# Nanobody variants against a DUF4325 protein

The target is a DUF4325 domain-containing protein from Pseudomonadota.

Target sequence: MTKIIRIAQDFSDVPSGRHLADGEFSGERFREEWLVPALEKEDVVDVVFDDAEGYGSSFLEEAFGGLVRAHGYTKEFLAKHLRLIAESRAAQRYRRVAQSVIDEALVTAGRE

Starting nanobody and first reference, numbered sequentially: QVQLVESGGALVQPGGSLRLSCAASGRTDGITAMRWYRQAPGKEREWVAYIFFFPGKLLYEDSVKGRFTISRDDARNTVYLQMNSLKPEDTAVYYCAATDIDSPNGKVYWGQGTQVTVSS

Computed backbone of the complex, before any changes:
Amino acid sequence: MTKIIRIAQDFSDVPSGRHLADGEFSGERFREEWLVPALEKEDVVDVVFDDAEGYGSSFLEEAFGGLVRAHGYTKEFLAKHLRLIAESRAAQRYRRVAQSVIDEALVTAGRE
Amino acid sequence: QVQLVESGGALVQPGGSLRLSCAASGRTDGITAMRWYRQAPGKEREWVAYIFFFPGKLLYEDSVKGRFTISRDDARNTVYLQMNSLKPEDTAVYYCAATDIDSPNGKVYWGQGTQVTVSS
């Protein structure tokens, strides 16, 4: 089954901050309440970036880089089960940052 | 379709302890996190403690760290907040909330709240 997570509608249209102390709609909260449970329950998780006013860089790094750093997901697992979706040009920029953050975290984990 | 019921609030002396309960009922299989918030008179509601079900991570707001413990009874869909070394500043209505990722529009469910009063 495919789970669709629409960040703007389901979580926040202005997600920002790394940890709960930084704000309620932080990357840590999104990762732990939405991303990880969906990846553990579903065959495919589509994360939609459209319709948000913007994403903080710390949010993106913690939510998506944290999939690797905190939960140990592999490149192969994420390629099969996680899809980052964006239609608008603005959303595509944020999707590319999120993918870059995942890629960087995977490189760092591979060095160990 | 998730209902949350808090219980356990009471009047207690400074230094005392209380255990709050939050029971979830209804369609609960989509719940991924549960948490406690509190609201003191005239103040904004603030988070107190979170329990994330995957992989069971616990987080605490700084002012309660070391004094409060959140825990979960998996079999009963119930979370607890053990509150020790209570201070007058802990006086508030305590709310339970749950995130259900299967609900339409990412709805967060709230309980009705339970009053905790710490006073001599």
């Amino acid at each position: 089954m495919t789970k669709i997570i629409r960040i703007a509608q389901d979580f926040s249209d202005v997600p920002s901050g790394r940890h709960l102390a930084d704000g309620e709609f932080s990357g840590e909260r999104f990762r732990e309440e939405w991303l990880v449970p969906a990846l553990e329950k579903e065959d495919v998780v589509d994360v939609v970036f459209d319709d948000a006013e913007g994403y903080g860089s710390s949010f993106l790094e913690e939510a998506f880089g944290g999939l690797v750093r905190a939960h140990g997901y592999t490149k192969e697992f994420l390629a099969k089960h996680l899809r980052l979706i964006a239609e608008s040009r603005a959303a595509q920029r944020y999707r590319r940052v999120a993918q870059s953050v995942i890629d960087e975290a995977l490189v760092t984990a591979g060095r160990e | 379709q998730v209902q949350l019921v808090e219980s356990g609030g009471a009047l207690v002396q400074p230094g005392g302890s209380l255990r709050l309960s939050c029971a979830a009922s209804g369609r609960t299989d989509g719940i991924t996190a549960m948490r406690w918030y509190r609201q003191a008179p005239g103040k904004e509601r603030e988070w107190v403690a979170y329990i994330f079900f995957f992989p069971g991570k616990l987080l605490y707001e700084d002012s309660v760290k070391g004094r409060f413990t959140i825990s979960r009874d998996d079999a009963r869909n119930t979370v607890y907040l053990q509150m020790n070394s209570l201070k007058p500043e802990d006086t508030a209505v305590y709310y339970c909330a749950a995130t259900d990722i299967d609900s339409p529009n990412g709805k967060v469910y709230w309980g009705q709240g339970t009053q905790v009063t710490v006073s001599s």

All structures and effects reported here are computed predictions, not measurements.

## The CDR loops and the target's charged surface

Problem: Consider G30D+D102F. Is it predicted to raise, lower, or preserve binding?

Solution: It lowers predicted binding sharply. In the reference, binder Gly30 grazes target Lys41, and binder Asp102 forms a salt bridge with that lysine. The variant cannot be placed reliably, and this round does not separate the two mutations.

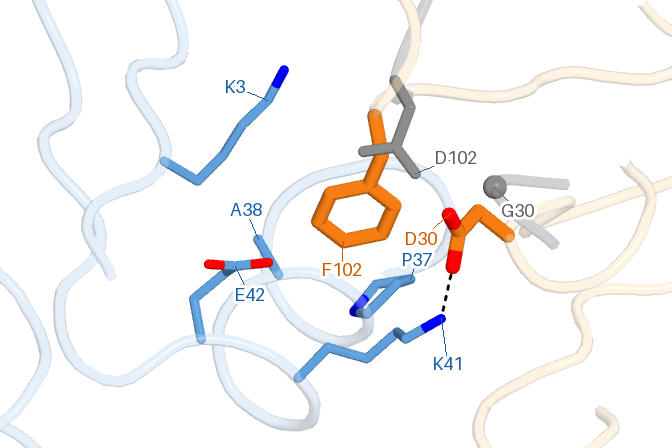
G30D+D102F near target Lys3, Lys41 and Glu42, with old side chains gray, new ones orange and target residues blue. Throughout, dashed lines are the polar contacts of just the one model drawn; the description keeps to bonds found in a majority of the models.

Problem: If we introduce D102F alone, should we expect the binder to improve?

Solution: No, expect a steep decline. Phenylalanine cannot form a salt bridge with target Lys41, which suggests that this CDR3 position needs its negative charge.

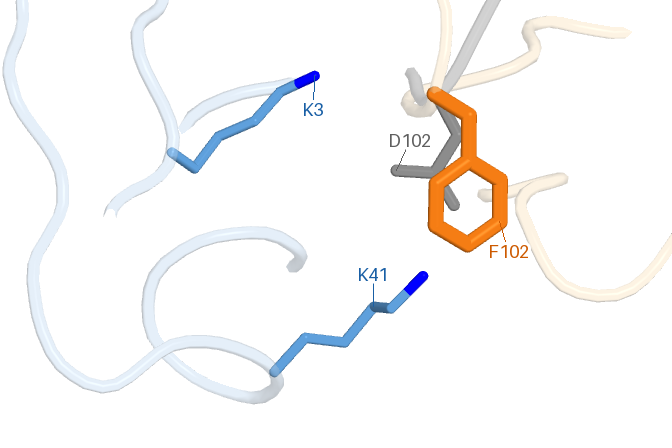
D102F overlaid on the reference pose, near target Lys3 and Lys41.

Problem: Is D29E+F52Y predicted to outperform the reference?

Solution: No, it underperforms badly. Binder Asp29 only brushes target Lys41, while binder Phe52 rests against target Glu32 and Glu33. An added hydroxyl might crowd that helix, but either mutation could be responsible.

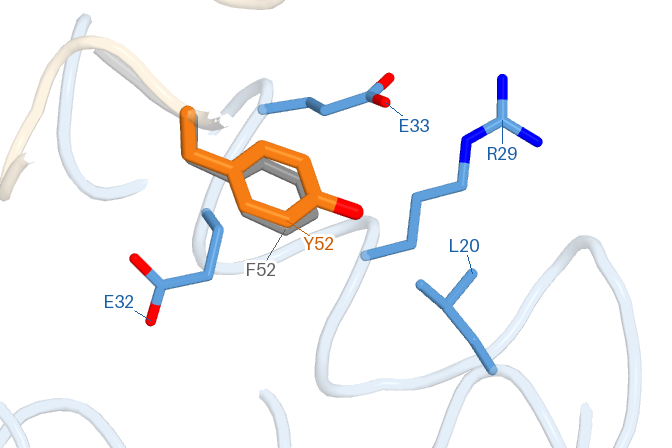
F52Y overlaid on the reference pose, near target Leu20, Arg29, Glu32 and Glu33.

Problem: Consider A33L. Does predicted binding rise, fall, or hold?

Solution: It falls a long way. Binder Ala33, in CDR1, sits against target Glu33, which binder Arg35 and Thr99 also engage. Leucine is probably too bulky for this polar cluster.

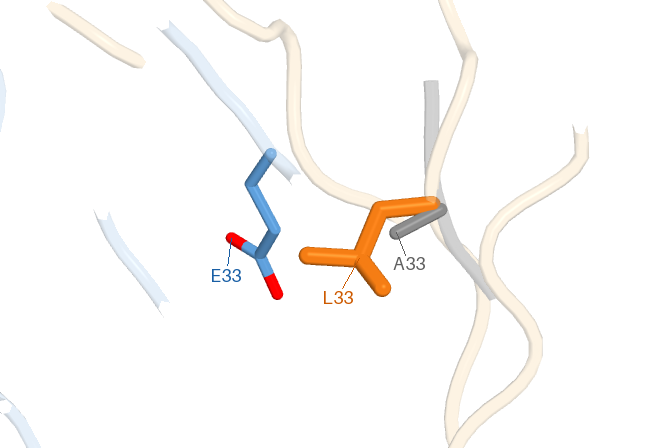
A33L overlaid on the reference pose, beside target Glu33.

Problem: Should we expect K57Y+D102T to improve the binder?

Solution: No, expect a large decline. Two salt bridges are removed, from binder Lys57 to target Glu28 and from binder Asp102 to target Lys41. Neutral replacements can supply neither, though their separate costs are unknown.

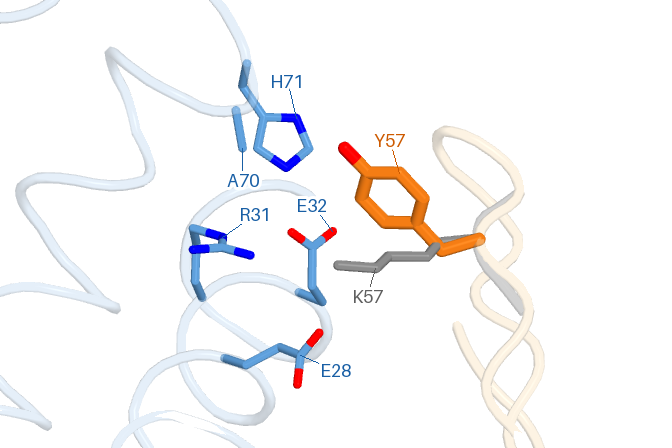
K57Y overlaid on the reference pose, near target Glu28, Arg31 and Glu32.

Problem: Is G30L+F54R predicted to bind better than the reference?

Solution: No, it fares far worse. Binder Phe54 lies against target Pro37, a nonpolar contact that arginine may suit poorly. Leucine also adds bulk near target Lys41, so the cause is uncertain.

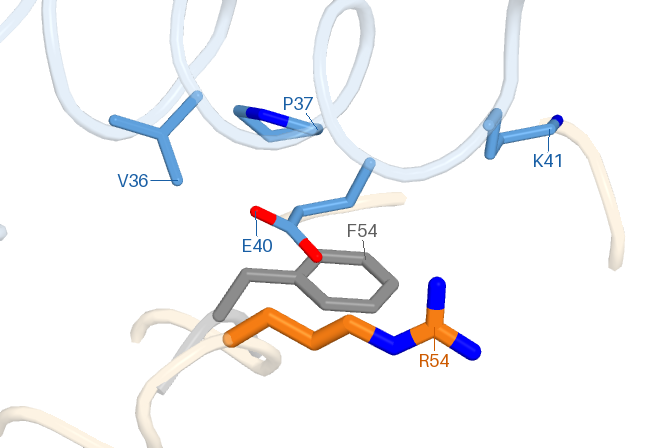
F54R overlaid on the reference pose, near target Val36, Pro37, Glu40 and Lys41.

## CDR3 beside target Asp10

Problem: Consider N105K. Does it raise, lower, or preserve predicted binding?

Solution: It lowers it. Binder Asn105 makes only glancing contact with target Gln9 and Asp10. Lysine could in principle pair with the aspartate, but no dependable pose emerges, and the contacts do not explain the loss.

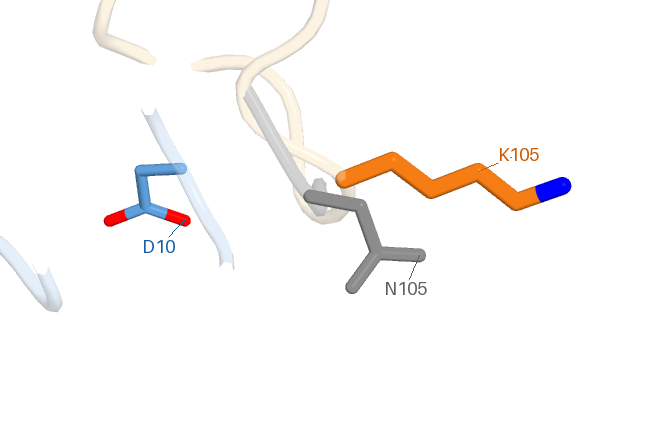
N105K beside target Asp10.

Problem: If we introduce N105Y, should we expect improvement?

Solution: No, expect a severe decline. The variant's placement is again uncertain. Lysine and tyrosine are both larger than asparagine, so room may be limited here.

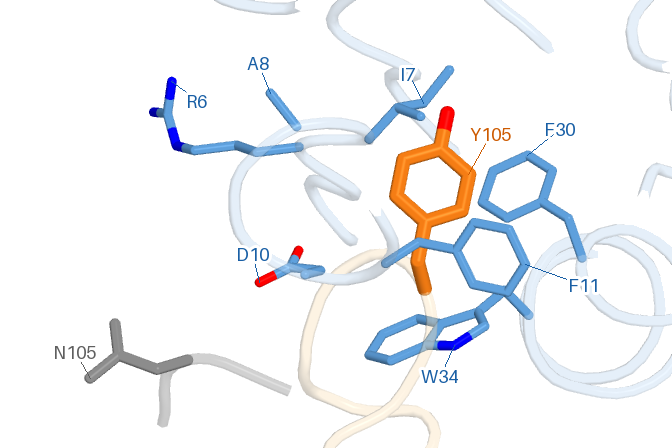
N105Y overlaid on the reference pose, near target Asp10, Phe11 and Trp34.

## Around target Pro37

Problem: Is F54V predicted to outperform the reference?

Solution: No, it falls far short. Valine is nonpolar but shorter than phenylalanine, and in this reference it may not reach target Pro37 well. There is no reliable pose to confirm that.

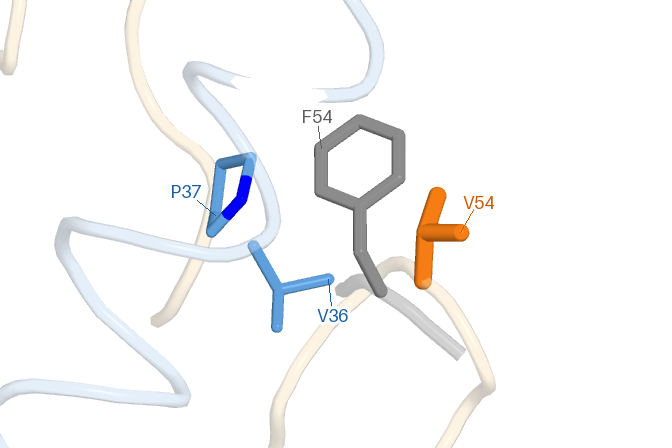
F54V overlaid on the reference pose, near target Val36 and Pro37.

Problem: Consider T32R. Does modelled binding rise, fall, or hold?

Solution: It falls sharply. Binder Thr32 hydrogen-bonds to the backbone of target Glu33 and nestles against target Pro37. A long arginine probably cannot reproduce this close fit.

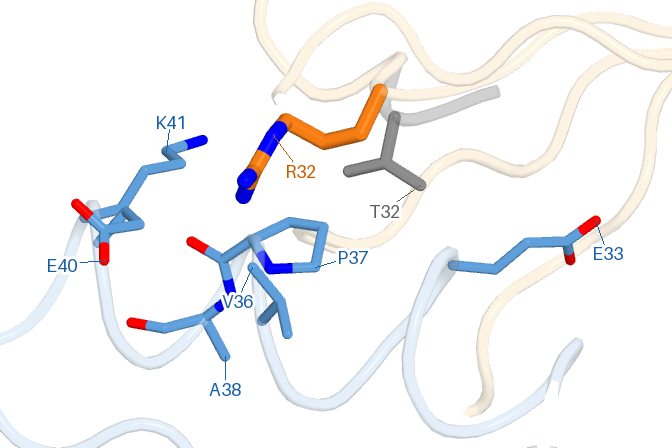
T32R overlaid on the reference pose, near target Glu33, Pro37 and Lys41.

## Target Leu20 and the lysine pair

Problem: If we introduce L59V, should we expect the binder to improve?

Solution: Yes, improvement is expected, and this variant replaces the starting design as the reference. Valine keeps leucine's nonpolar contact with target Leu20. Elsewhere, the backbone of binder Gly106 gains a hydrogen bond to target Asp10, while binder Pro55 eases off target His71. The shorter side chain may let the nanobody settle differently.

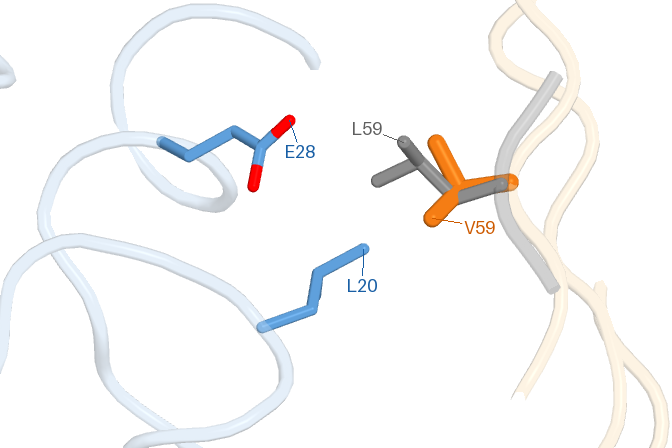
L59V near target Leu20 and Glu28.

Problem: With Val59 in the binder, is D102F predicted to outperform the reference?

Solution: No, it underperforms by a wide margin. Binder Asp102 now forms salt bridges with both Lys3 and Lys41 of the target, and phenylalanine can keep neither.

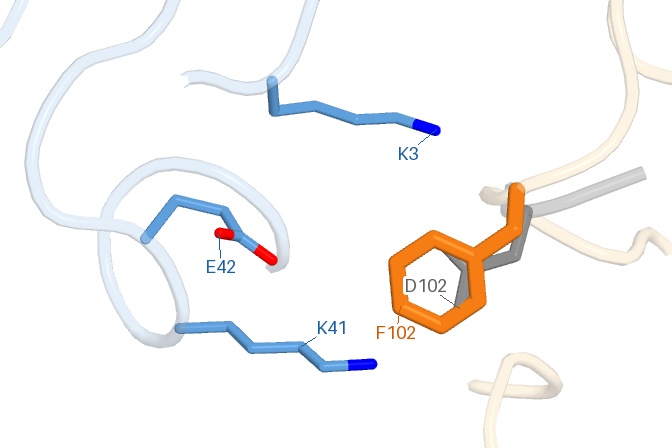
D102F overlaid on the reference pose, near target Lys3, Lys41 and Glu42.

## CDR2 beside target Glu32 and His71

Problem: Consider P55S. Does it raise, lower, or preserve predicted binding?

Solution: It raises it, and P55S joins L59V in the reference. Proline only skims target Glu32 and His71, whereas serine hydrogen-bonds to Glu32, plausibly giving the acid a donor that proline lacks. Binder Phe54 also gains contact with target Glu40 and Lys41.

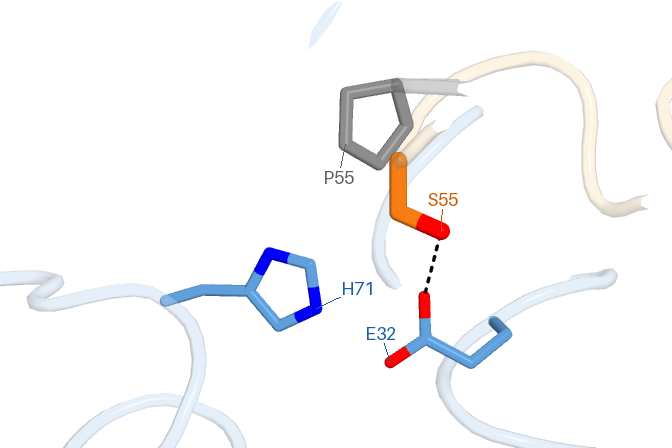
P55S near target Glu32 and His71.

Problem: Should we expect S55N to improve the binder?

Solution: No, expect a large decline. Asparagine still hydrogen-bonds to target Glu32, so that bond alone is not enough. Binder Phe54 trades target Pro37 and Lys41 for Val36 and His71, and binder Tyr37 loses its packing against target Glu24. The larger residue seems to disturb the surrounding fit.

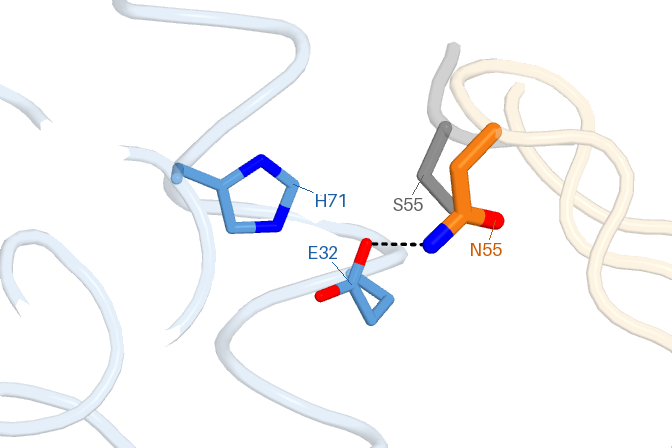
S55N near target Glu32 and His71.

Problem: Is S55H predicted to bind better than the reference?

Solution: No, it does much worse. Histidine leans on target His71 and gives up the hydrogen bond to target Glu32. Binder Phe54 also exchanges target Lys41 for Val36.

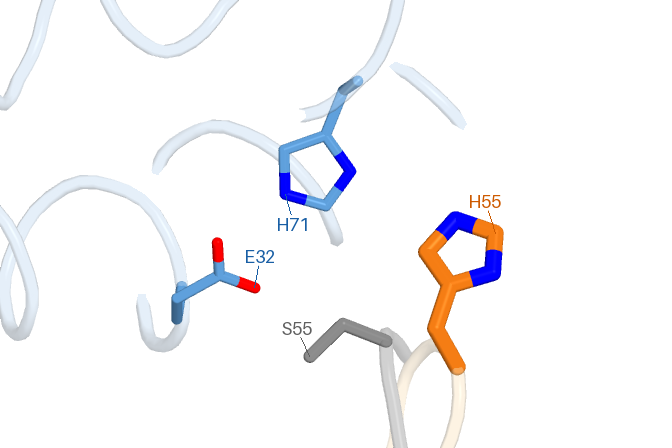
S55H near target Glu32 and His71.

Problem: Consider S55T. Does predicted binding rise, fall, or hold?

Solution: It falls steeply. Threonine retains a hydroxyl, yet it contacts target His71 instead of bonding to Glu32, and binder Phe54 loses target Lys41. Even one extra methyl group appears to spoil the geometry.

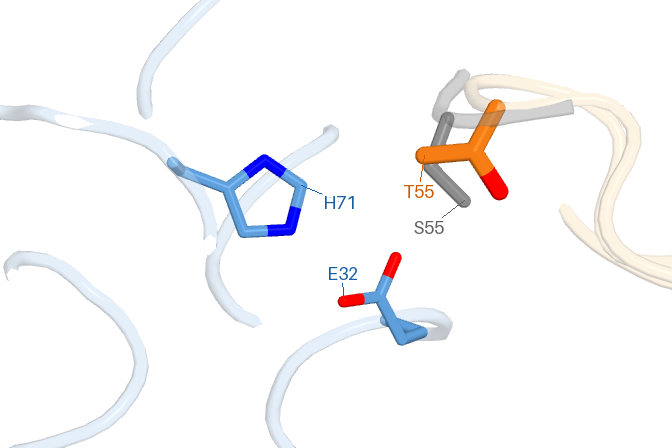
S55T near target Glu32 and His71.

Problem: If we introduce S55H+V59F, should we expect improvement?

Solution: No, expect a heavy loss. Phenylalanine might crowd target Leu20, but the pose is unreliable and S55H is already damaging alone, so the effect of V59F is unknown.

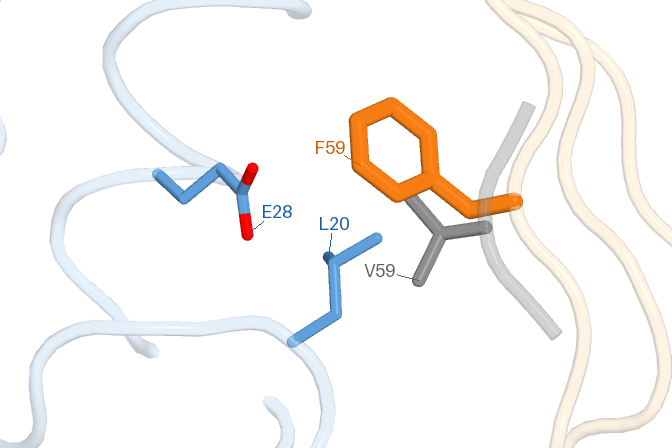
V59F near target Leu20 and Glu28.

## Around target Lys41

Problem: Is D29N+F54V predicted to outperform the reference?

Solution: Yes, it does, and both mutations are carried forward. Binder Asn29 grazes target Lys41 as aspartate did. Binder Val54 keeps target Pro37 and Glu40 but loses Lys41. These contacts do not explain the gain. Since F54V alone does far worse in the starting design, its effect probably depends on D29N, P55S or L59V.

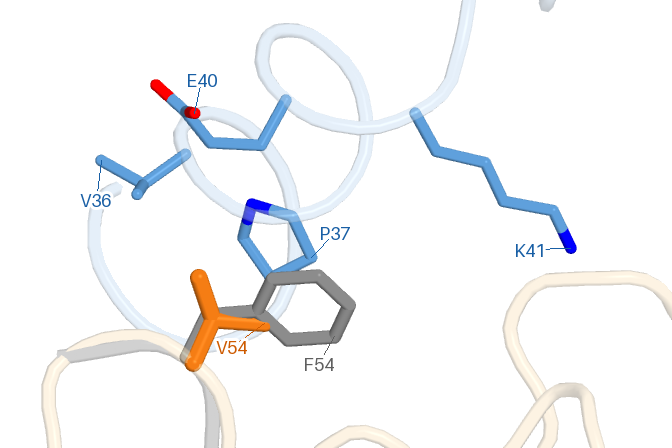
F54V near target Val36, Pro37, Glu40 and Lys41.

Problem: Consider D102L. Does it raise, lower, or preserve predicted binding?

Solution: It lowers it greatly, and the reference stands. Leucine roughly resembles aspartate in shape but cannot form salt bridges with target Lys3 and Lys41, which again points to charge.

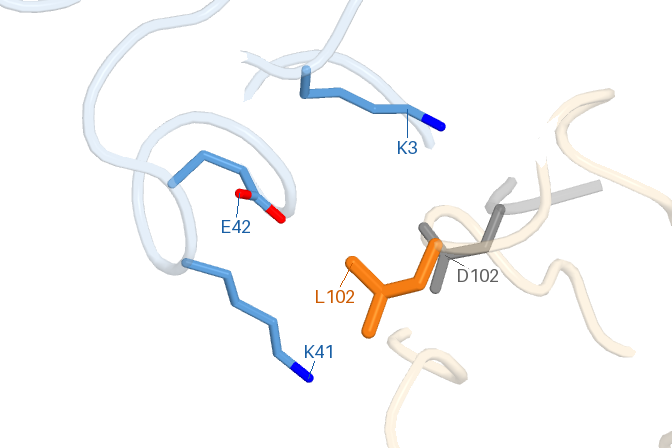
D102L near target Lys3, Lys41 and Glu42.

## The whole interface

The best design carries D29N+F54V+P55S+L59V and is predicted to bind far better than the start.

Final sequence: QVQLVESGGALVQPGGSLRLSCAASGRTNGITAMRWYRQAPGKEREWVAYIFFVSGKLVYEDSVKGRFTISRDDARNTVYLQMNSLKPEDTAVYYCAATDIDSPNGKVYWGQGTQVTVSS

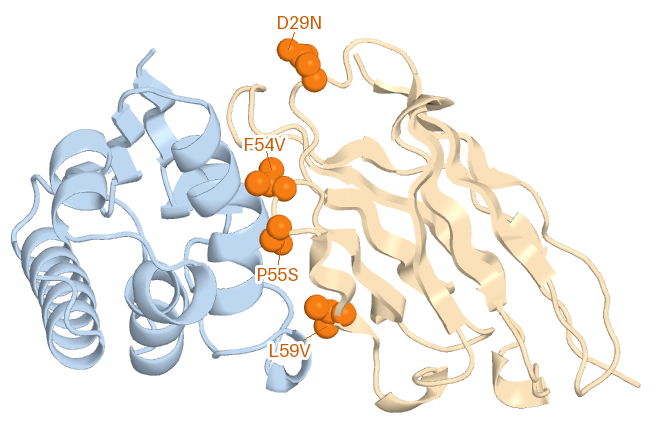
The final complex, with the target pale blue, the binder pale orange and side chains that differ from the start as orange spheres.

The predictions favor a close fit around target Glu33, made by the binder's compact Thr32 and Ala33, a salt bridge from Arg35 and a hydrogen bond from Thr99. They favor complementary charge, most clearly binder Asp102 against target Lys3 and Lys41. Binder Lys57 pairs with target Glu28, though it is never tested alone.

For packing, the binder's aromatic Trp47, Tyr50 and Phe52 gather around target Leu20 with Val59, which does better than leucine. Binder Ile101 rests on target Trp34, and a nonpolar residue at binder position 54 covers target Pro37, its preferred size apparently depending on context. Among the residues tried, serine is favored at binder position 55 beside target Glu32, and asparagine at 105, whose backbone bonds to target Asp10 in the final model.

The predictions argue against removing the binder's charge at position 102, or adding bulk at positions 32, 33, 55 and 105.